Antibody substitutions against an Algoriphagus sigma factor

The surface this antibody Fv covers is mostly helical, with aromatic and other nonpolar side chains lying among charged ones. It belongs to an ECF-subfamily RNA polymerase sigma-70 factor from Algoriphagus, and the sequence may be just one domain. Every structure and effect on binding described here comes from a prediction model's assessment of the interface, not from measurement.

Target: MTAEQIIAGVKAKDRLTTEYLYKKYSKALYTVVCRIISNKQIAEEVFHDSFINITRKIQSEYVHDGHFYTWMANICRKFAKEKNKS

Starting design: VH: QVQLQESGPGLVKPSETLSLTCTVSGGLDIYAYWSWIRQPPGKGLEWIGYIYPFGLKAYNPSLKSRVTISVDTAKNQFSLNLNSVTAADTAVYYCARTAFSSDIDDFWEIGTDVWGQGTPVTVSS VL: DIVMTQSPLSLPVTPGEPASMSCRSSQSLLHSNGYNYLDWYLQKPGQSPQLLIYLASNRASGVSDRFSGSGSGTNFTLKISRVEAEDVGVYYCMQTLQYPFTFGPGTKVDIK

Folding the sequences together gives this model.
């Protein structure tokens, strides 16, 4: 699936597209979180929250401009940095 | 190959929390999801929810306010907490695996192909 | 929620004869990728469920070719070409297209 197809499917609330997004990007995005969060349990929760936020933003406000991975990675970094400040 | 084993108390008092653990021999595949499913005595099956090893999860809306599923990848375990139990939560509880195709261009499920033996839980005073 | 129904709820069978049962969904289970997200499970007496068929028509590993699944959209059929005594149990269909994942009420297969 292309980024455009993934975005369209997530907007339509298709669970199989959401699981494809997870399958394709989860390792890379989890690695982004783990560079900031050393505790494995906390990193898992931060990634879960980030992934949910990504799907919500795709459904509400995201306008695709060709930087889809970078946009998702920035959300993951933001969530991880906020968690680390606590 | 992969084997799942439920563990936890068989008797829980009303209003308390049911806590179960599933131990996965052979490891938690990151491309599989790991489910809790229950079966009340003499009745059908009910999906409770699932978790991916990186923490992505989904719950049955009928239980969502009371359910937490978590994973400990270091211990190859995932767990179920069900708060505020009543007699209606009496059931056999199963943990199970659903795998996806290994082909990158495919993302179809292969079905729930591995189940634990099930652990009976009774909610009673 | 997608409601799953099964008929018959009780299916008495004679060993050596064919058997057939159906599963219906309240919404189409056909995804735009061309697959129907419908699985079949057998729960033998005193055992955990075991996967028979995934994606409507694919036999799981180690499942006898006596079992076949067919159907699309909202109507699905499981067939046993020749019933054996070990086929006794409750057969459940399950949809995995949408949350929550839901099971049918089961078809109980017994020897006459």
């Amino acid at each position: 699936m292309t980024a455009e197809q993934i975005i369209a499917g997530v907007k339509a609330k298709d669970r199989l597209t959401t699981e494809y997004l997870y399958k394709k990007y989860s390792k890379a995005l989890y690695t982004v979180v783990c560079r900031i969060i050393s505790n494995k349990q906390i990193a898992e929760e931060v990634f879960h929250d980030s992934f949910i936020n990504i799907t919500r933003k795709i459904q509400s406000e995201y306008v695709h401009d060709g930087h889809f991975y970078t946009w998702m990675a920035n959300i993951c970094r933001k969530f991880a940095k906020e968690k680390n400040k606590s | 190959q992969v084997q799942l084993q439920e563990s936890g108390p068989g008797l829980v008092k009303p209003s308390e929390t049911l806590s179960l653990t599933c131990t996965v021999s052979g490891g938690l595949d990151i491309y599989a999801y790991w489910s809790w499913i229950r079966q009340p005595p003499g009745k059908g099956l009910e999906w409770i929810g699932y978790i991916y090893p990186f923490g992505l999860k989904a719950y049955n809306p009928s239980l969502k306010s009371r359910v937490t599923i978590s994973v400990d990848t270091a211990k190859n375990q995932f767990s179920l907490n069900l708060n505020s139990v009543t007699a209606a939560d009496t059931a056999v509880y199963y943990c199970a695996r659903t795998a996806f195709s290994s082909d990158i261009d495919d993302f179809w499920e292969i079905g729930t192909d591995v189940w634990g033996q099930g652990t009976p839980v009774t909610v009673s005073s | 929620d997608i409601v799953m129904t099964q008929s018959p709820l009780s299916l008495p069978v004679t060993p050596g004869e064919p058997a057939s049962m159906s599963c219906r969904s309240s919404q189409s289970l056909l995804h735009s990728n061309g697959y129907n997200y419908l699985d079949w499970y057998l729960q033998k007496p005193g055992q955990s469920p075991q996967l028979l068929i995934y994606l409507a028509s694919n036999r799981a590993s180690g499942v006898s070719d006596r079992f076949s699944g067919s159907g699309s959209g909202t109507n699905f059929t499981l067939k046993i070409s020749r019933v054996e005594a070990e086929d006794v149990g409750v057969y459940y269909c399950m949809q995995t297209l949408q949350y929550p994942f839901t099971f049918g009420p089961g078809t109980k297969v017994d020897i006459k």

Numbering is sequential along each chain. Binder residues are marked VH or VL, and unmarked residues are the target's.

1. What does changing VL tyrosine 99 to leucine do? The design ranks higher and becomes the best design so far. This CDR-L3 position gives up a hydrogen bond to Glu19 but still packs against Arg15, while VH Phe54 gains contacts with Tyr22, Ser26 and Lys27. The smaller side chain may let the binder settle more closely.

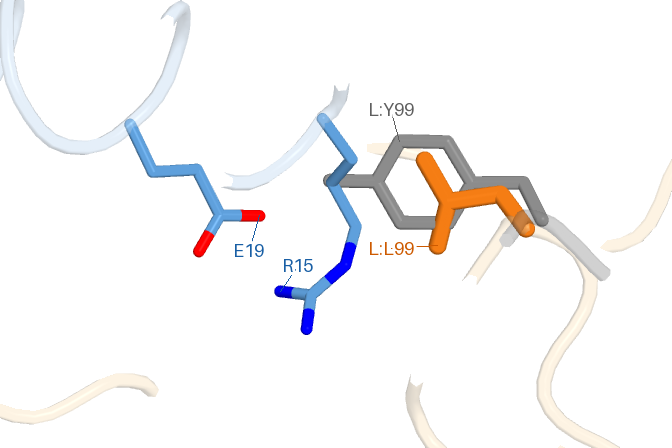
VL tyrosine 99 to leucine beside Arg15 and Glu19, with the old side chain gray, the new one orange and target residues blue. The close-ups each come from a single predicted structure, whose polar contacts are dashed; the discussion ignores those that don't recur across predictions.

2. How does VH phenylalanine 54 to leucine fare? It ranks lower. In CDR-H2, leucine keeps Tyr30 and Phe47 and reaches Glu44, but leaves Tyr22, Ser26 and Lys27. VH Tyr52 also loses Glu19, suggesting that the loop sits less well.

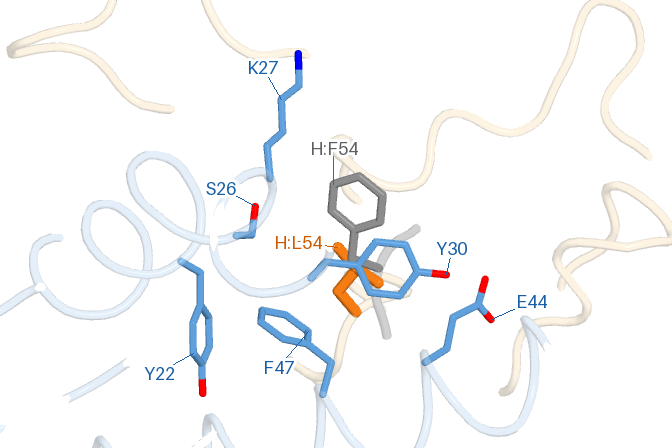
VH phenylalanine 54 to leucine near Tyr22, Tyr30 and Phe47.

3. What if VH phenylalanine 54 to leucine joins VH lysine 57 to threonine and VH isoleucine 104 to leucine? The combination ranks far lower. VH Lys57 normally touches His48 and VH Ile104 touches Lys23, but the variant cannot be placed reliably, so its contacts offer no explanation.

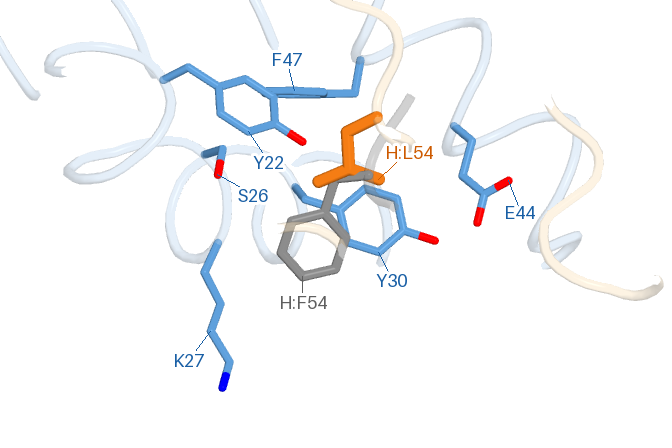
VH phenylalanine 54 to leucine with Tyr22, Ser26, Tyr30 and Phe47.

4. Does VH isoleucine 104 to methionine matter? The ranking hardly moves, and isoleucine stays. The flexible methionine only grazes Tyr20 and Lys23, where isoleucine packs against Lys23, so this CDR-H3 contact seems to tolerate loosening.

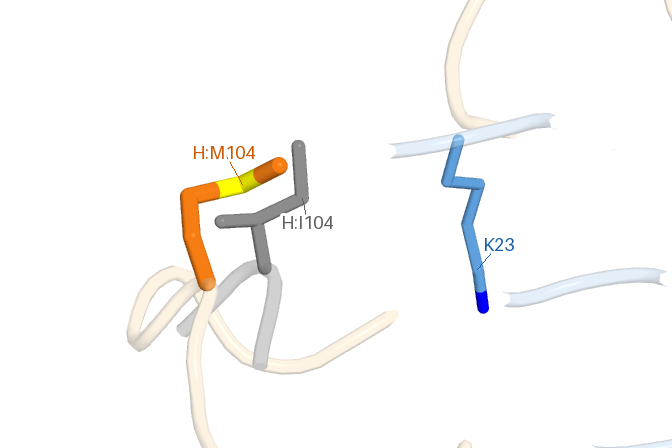
VH isoleucine 104 to methionine beside Lys23.

5. What comes of VH tyrosine 52 to leucine, VH phenylalanine 54 to valine and VH aspartate 105 to tryptophan? The set is computed to be strongly unfavorable. The binder docks differently, with VH Leu52 on Tyr69 and VH Trp105 on Ile36 and Lys81, while VH Val54 makes little contact. Removing both rings from Tyr22 may contribute.

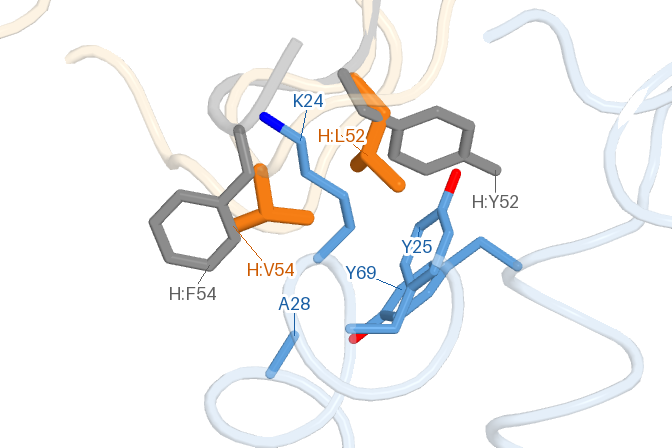
VH phenylalanine 54 to valine and VH tyrosine 52 to leucine, designs superimposed, with Lys24, Tyr25, Ala28 and Tyr69.

6. How do VH tyrosine 33 to tryptophan, VH phenylalanine 54 to tyrosine and VL phenylalanine 101 to aspartate compare? Together they rank lower. VH Trp33 packs against Arg15 and Glu19, and VL Asp101 trades packing on Arg15 for a salt bridge. However, VH Tyr54 loses Tyr22, VH Tyr52 loses Glu19 and VH Gly55 loses its hydrogen bond to His48, which may outweigh the gains.

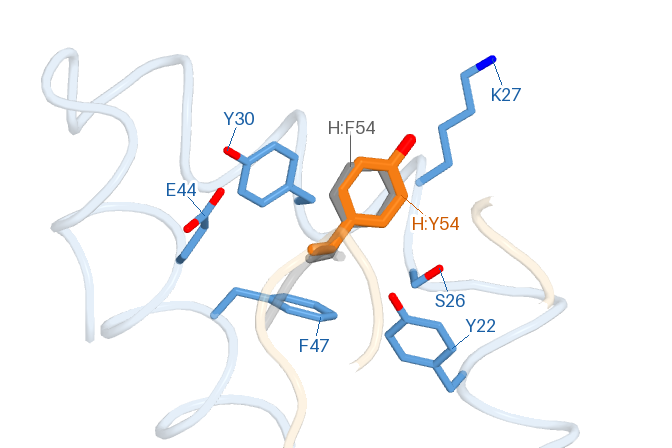
VH phenylalanine 54 to tyrosine near Tyr22, Lys27, Tyr30 and Phe47.

7. What about VH tyrosine 52 to phenylalanine, VH aspartate 105 to tyrosine and VL histidine 31 to tyrosine? This design ranks much lower and has no dependable docking. The original side chains hydrogen-bond to Glu19, Tyr20 and Asp14, respectively, but no single substitution can be blamed.

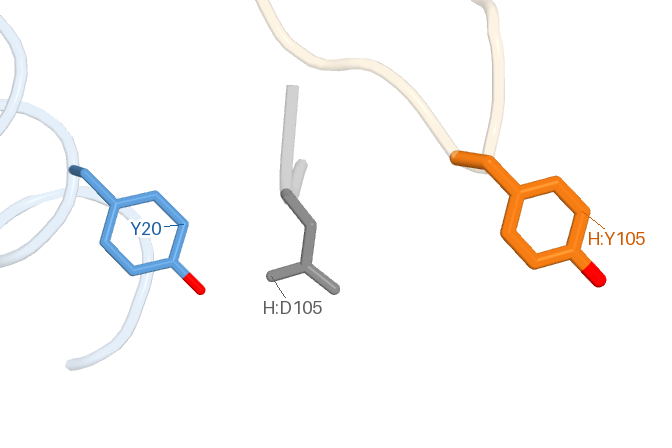
VH aspartate 105 to tyrosine beside Tyr20, designs superimposed.

8. What follows from VH phenylalanine 54 to tyrosine, VH aspartate 105 to alanine and VL tyrosine 37 to glutamate? The result is computed to be very unfavorable, and its placement is uncertain. Alanine cannot make the side-chain hydrogen bond to Tyr20, and glutamate puts a charge where a ring meets nonpolar Leu16. Either might hurt.

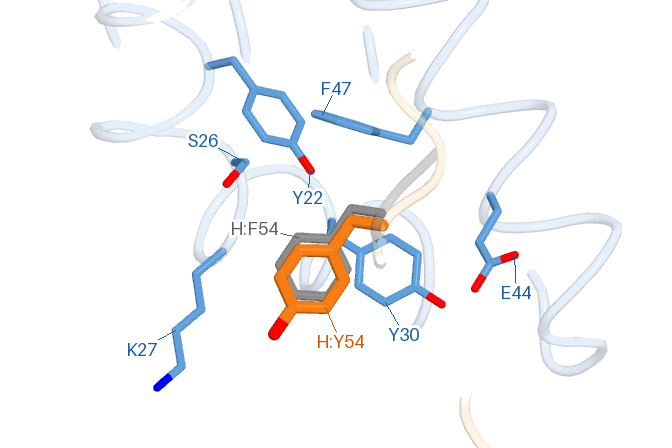
VH phenylalanine 54 to tyrosine, designs superimposed, with Tyr22, Tyr30 and Phe47.

9. How does VL tyrosine 37 to serine do alone? It ranks far lower. The small CDR-L1 serine no longer reaches Leu16, and hydrogen bonds from VH Asp105 to Tyr20 and VL Leu97 to Arg15 disappear. The tyrosine may support the surrounding loops as well as touch the target.

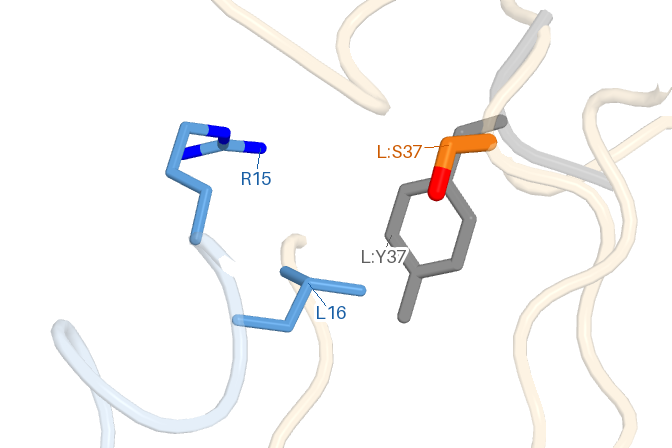
VL tyrosine 37 to serine near Arg15 and Leu16.

10. What happens with VH tyrosine 52 to histidine, VL histidine 31 to asparagine and VL tyrosine 37 to phenylalanine? They rank lower, in a different binding orientation. VH His52 moves from Glu19 and Tyr22 to Tyr69, VL Phe37 moves from Leu16 to His67, and VL Asn31 has no stable partner.

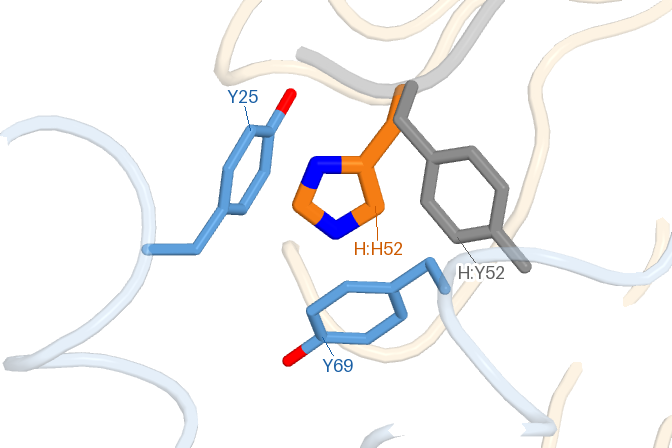
VH tyrosine 52 to histidine, designs superimposed, with Tyr25 and Tyr69.

11. What is the effect of VH tyrosine 52 to phenylalanine, VH phenylalanine 54 to leucine and VH tryptophan 108 to tyrosine? The trio is computed to be favorable and is carried forward. VH Phe52 still packs against Glu19 and Tyr22 without the hydroxyl's hydrogen bond. Unlike in trial 2, VH Leu54 retains Tyr22 and Ser26, so its fit apparently depends on its companions. VH Ile30 gains a backbone hydrogen bond to Tyr22, while neither side chain at VH 108 steadily touches the target.

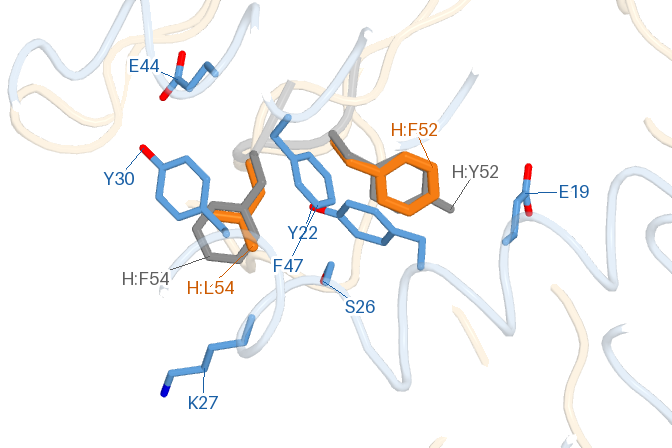
VH phenylalanine 54 to leucine and VH tyrosine 52 to phenylalanine near Glu19, Tyr22, Ser26 and Tyr30.

12. Where do VH tyrosine 33 to phenylalanine, VH leucine 54 to arginine and VL tyrosine 37 to phenylalanine lead? They rank far below the best design so far. VH Phe33 packs against Glu19, VL Phe37 keeps Leu16, and VH Arg54 holds Tyr22 and Tyr30. The contacts leave the drop largely unexplained, though arginine's charge may sit poorly beside Lys27.

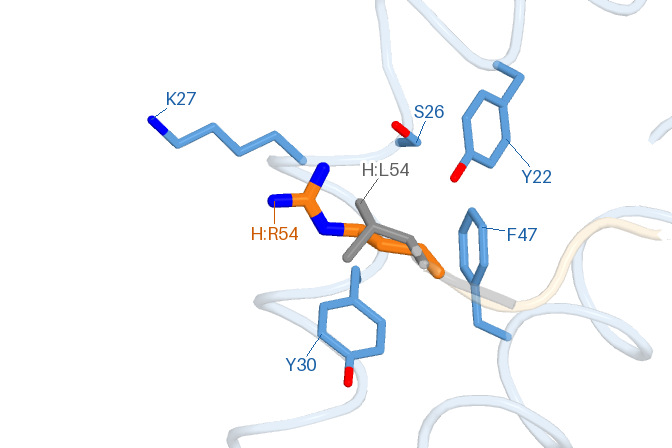
VH leucine 54 to arginine with Tyr22, Lys27, Tyr30 and Phe47.

13. What of VH leucine 54 to phenylalanine, VH glycine 55 to arginine and VL threonine 96 to aspartate? The design ranks much lower. VH Phe54 leaves Ser26 and Tyr30 for Glu44 and Phe47, and VH Arg55 packs against His48 as VH Lys57 loses it. VL Asp96 keeps the backbone hydrogen bond to Arg15. Replacing glycine may crowd CDR-H2.

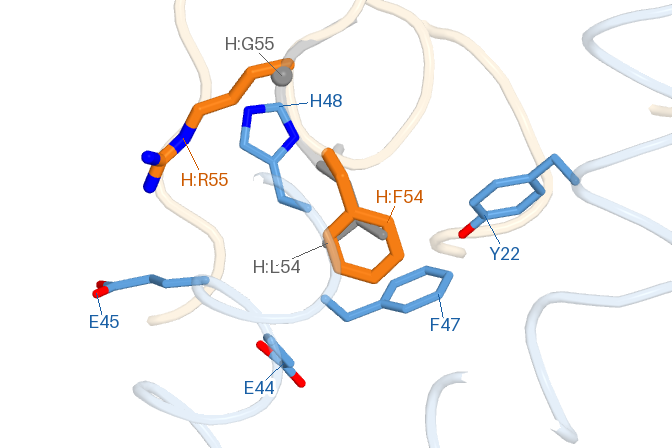
VH leucine 54 to phenylalanine and VH glycine 55 to arginine, designs superimposed, with Tyr22, Glu44, Phe47 and His48.

14. How do VH tyrosine 33 to serine, VH phenylalanine 100 to tyrosine and VH glutamate 109 to leucine turn out? They rank higher, giving a new best design so far. VH Tyr100 adds a hydrogen bond to its packing on Glu19. VH Leu109 forfeits a salt bridge with Arg15 but removes a negative charge near Glu19, and VH Ser33 gives up only faint contacts. A better setting for Glu19 plausibly explains the gain, even though VL Tyr37 loses Leu16.

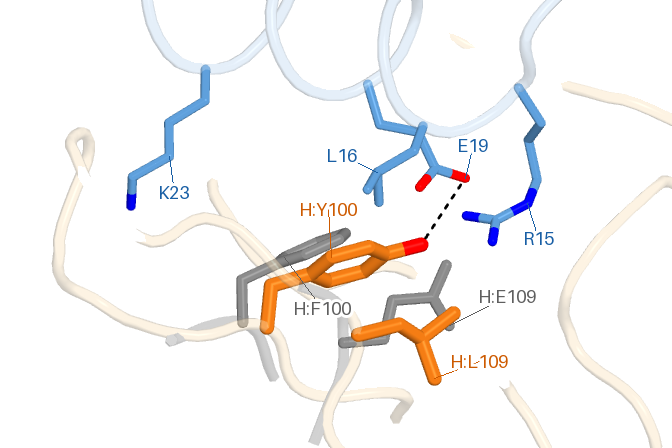
VH glutamate 109 to leucine and VH phenylalanine 100 to tyrosine near Arg15, Leu16, Glu19 and Lys23.

15. What does VH isoleucine 104 to leucine bring? It ranks about level and is not kept. Both isomers pack against Tyr20 and Lys23, so the exact branching seems unimportant.

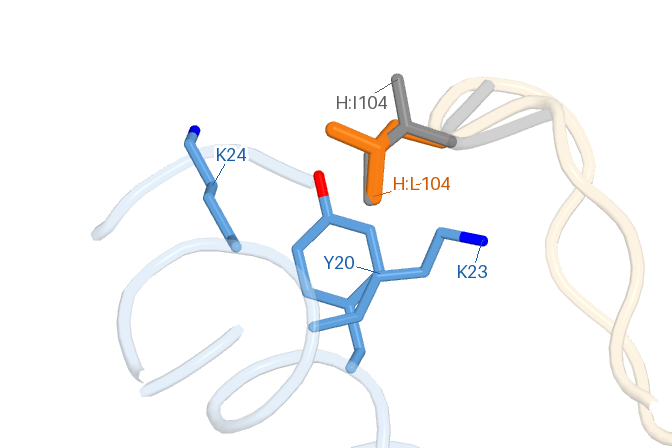
VH isoleucine 104 to leucine beside Tyr20, Lys23 and Lys24.

16. How does the design respond to VH glycine 55 to leucine, VH leucine 56 to tyrosine and VL leucine 97 to glutamine? The change is computed to be highly unfavorable. VH Leu55 takes over Tyr22 and Phe51 from VH 56, whose tyrosine hydrogen-bonds to Glu19. VH Leu54 loses Ser26, Tyr30 and its hydrogen bond to Tyr22, suggesting a displaced loop. VL Gln97 loses the backbone hydrogen bond to Arg15.

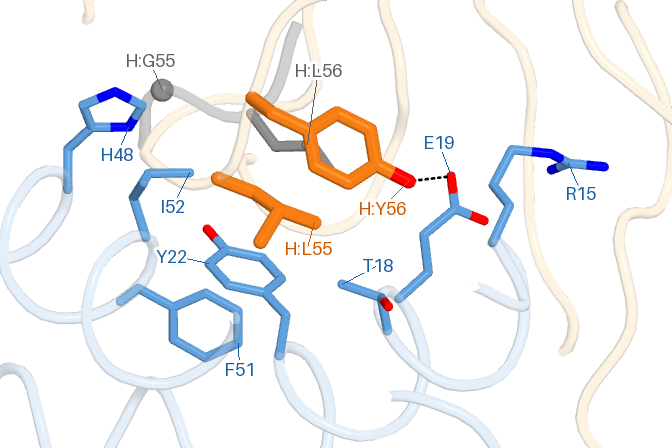
VH glycine 55 to leucine and VH leucine 56 to tyrosine, designs superimposed, with Glu19, Tyr22, His48 and Phe51.

17. What results from VH tyrosine 31 to leucine, VH phenylalanine 107 to aspartate and VL leucine 99 to serine? The design ranks far lower. VH Leu31 keeps Lys23 and adds Lys27, but VH Asp107 loses the ring's contacts with Leu16, Glu19 and Lys23, and VL Ser99 only brushes Arg15. Lost nonpolar packing is a likely cause.

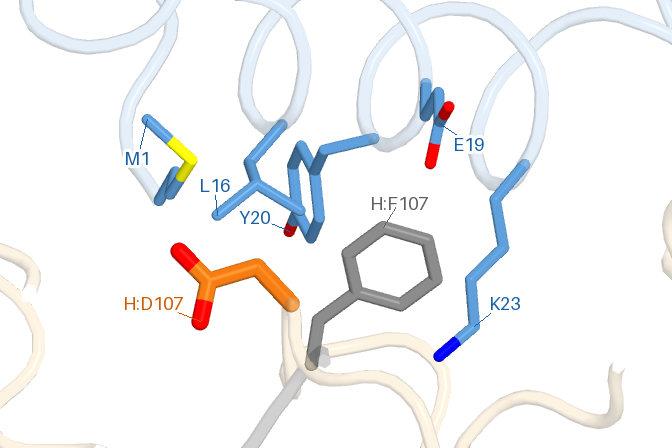
VH phenylalanine 107 to aspartate with Leu16, Glu19, Tyr20 and Lys23.

The best design overall comes from trial 14 and retains the substitutions of trials 1 and 11. It ranks far higher than the start, with a confidently predicted interface.

Final design: VH: QVQLQESGPGLVKPSETLSLTCTVSGGLDIYASWSWIRQPPGKGLEWIGYIFPLGLKAYNPSLKSRVTISVDTAKNQFSLNLNSVTAADTAVYYCARTAYSSDIDDFYLIGTDVWGQGTPVTVSS VL: DIVMTQSPLSLPVTPGEPASMSCRSSQSLLHSNGYNYLDWYLQKPGQSPQLLIYLASNRASGVSDRFSGSGSGTNFTLKISRVEAEDVGVYYCMQTLQLPFTFGPGTKVDIK

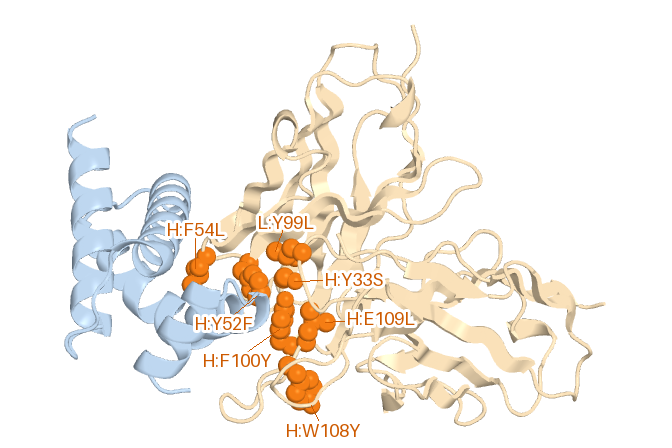
The whole final complex, with the target pale blue, the binder pale orange and side chains that differ from the start as orange spheres.

For this target, the predictions favor nonpolar cover of Tyr22 and its neighbors, supplied by VH Phe52, VH Leu54 and VH Leu56, with a small VH Gly55 bonding to His48 through its backbone. They favor hydroxyl donors to Glu19, from VH Tyr50 and VH Tyr100, and no acidic side chain at nearby VH 109. An aromatic VH Phe107 spans Leu16 to Lys23, beside an aliphatic side chain at VH 104. Arg15 is met by packing from VL Leu99 and VL Phe101 and by backbone hydrogen bonds from VL 96 and VL 97, while VL His31 bonds to Asp14.

The predictions argue against shrinking VL Tyr37 to serine. Bulk at VH 55 and new charges at VH 54 or VH 107 also look best avoided, although these appear only alongside other substitutions.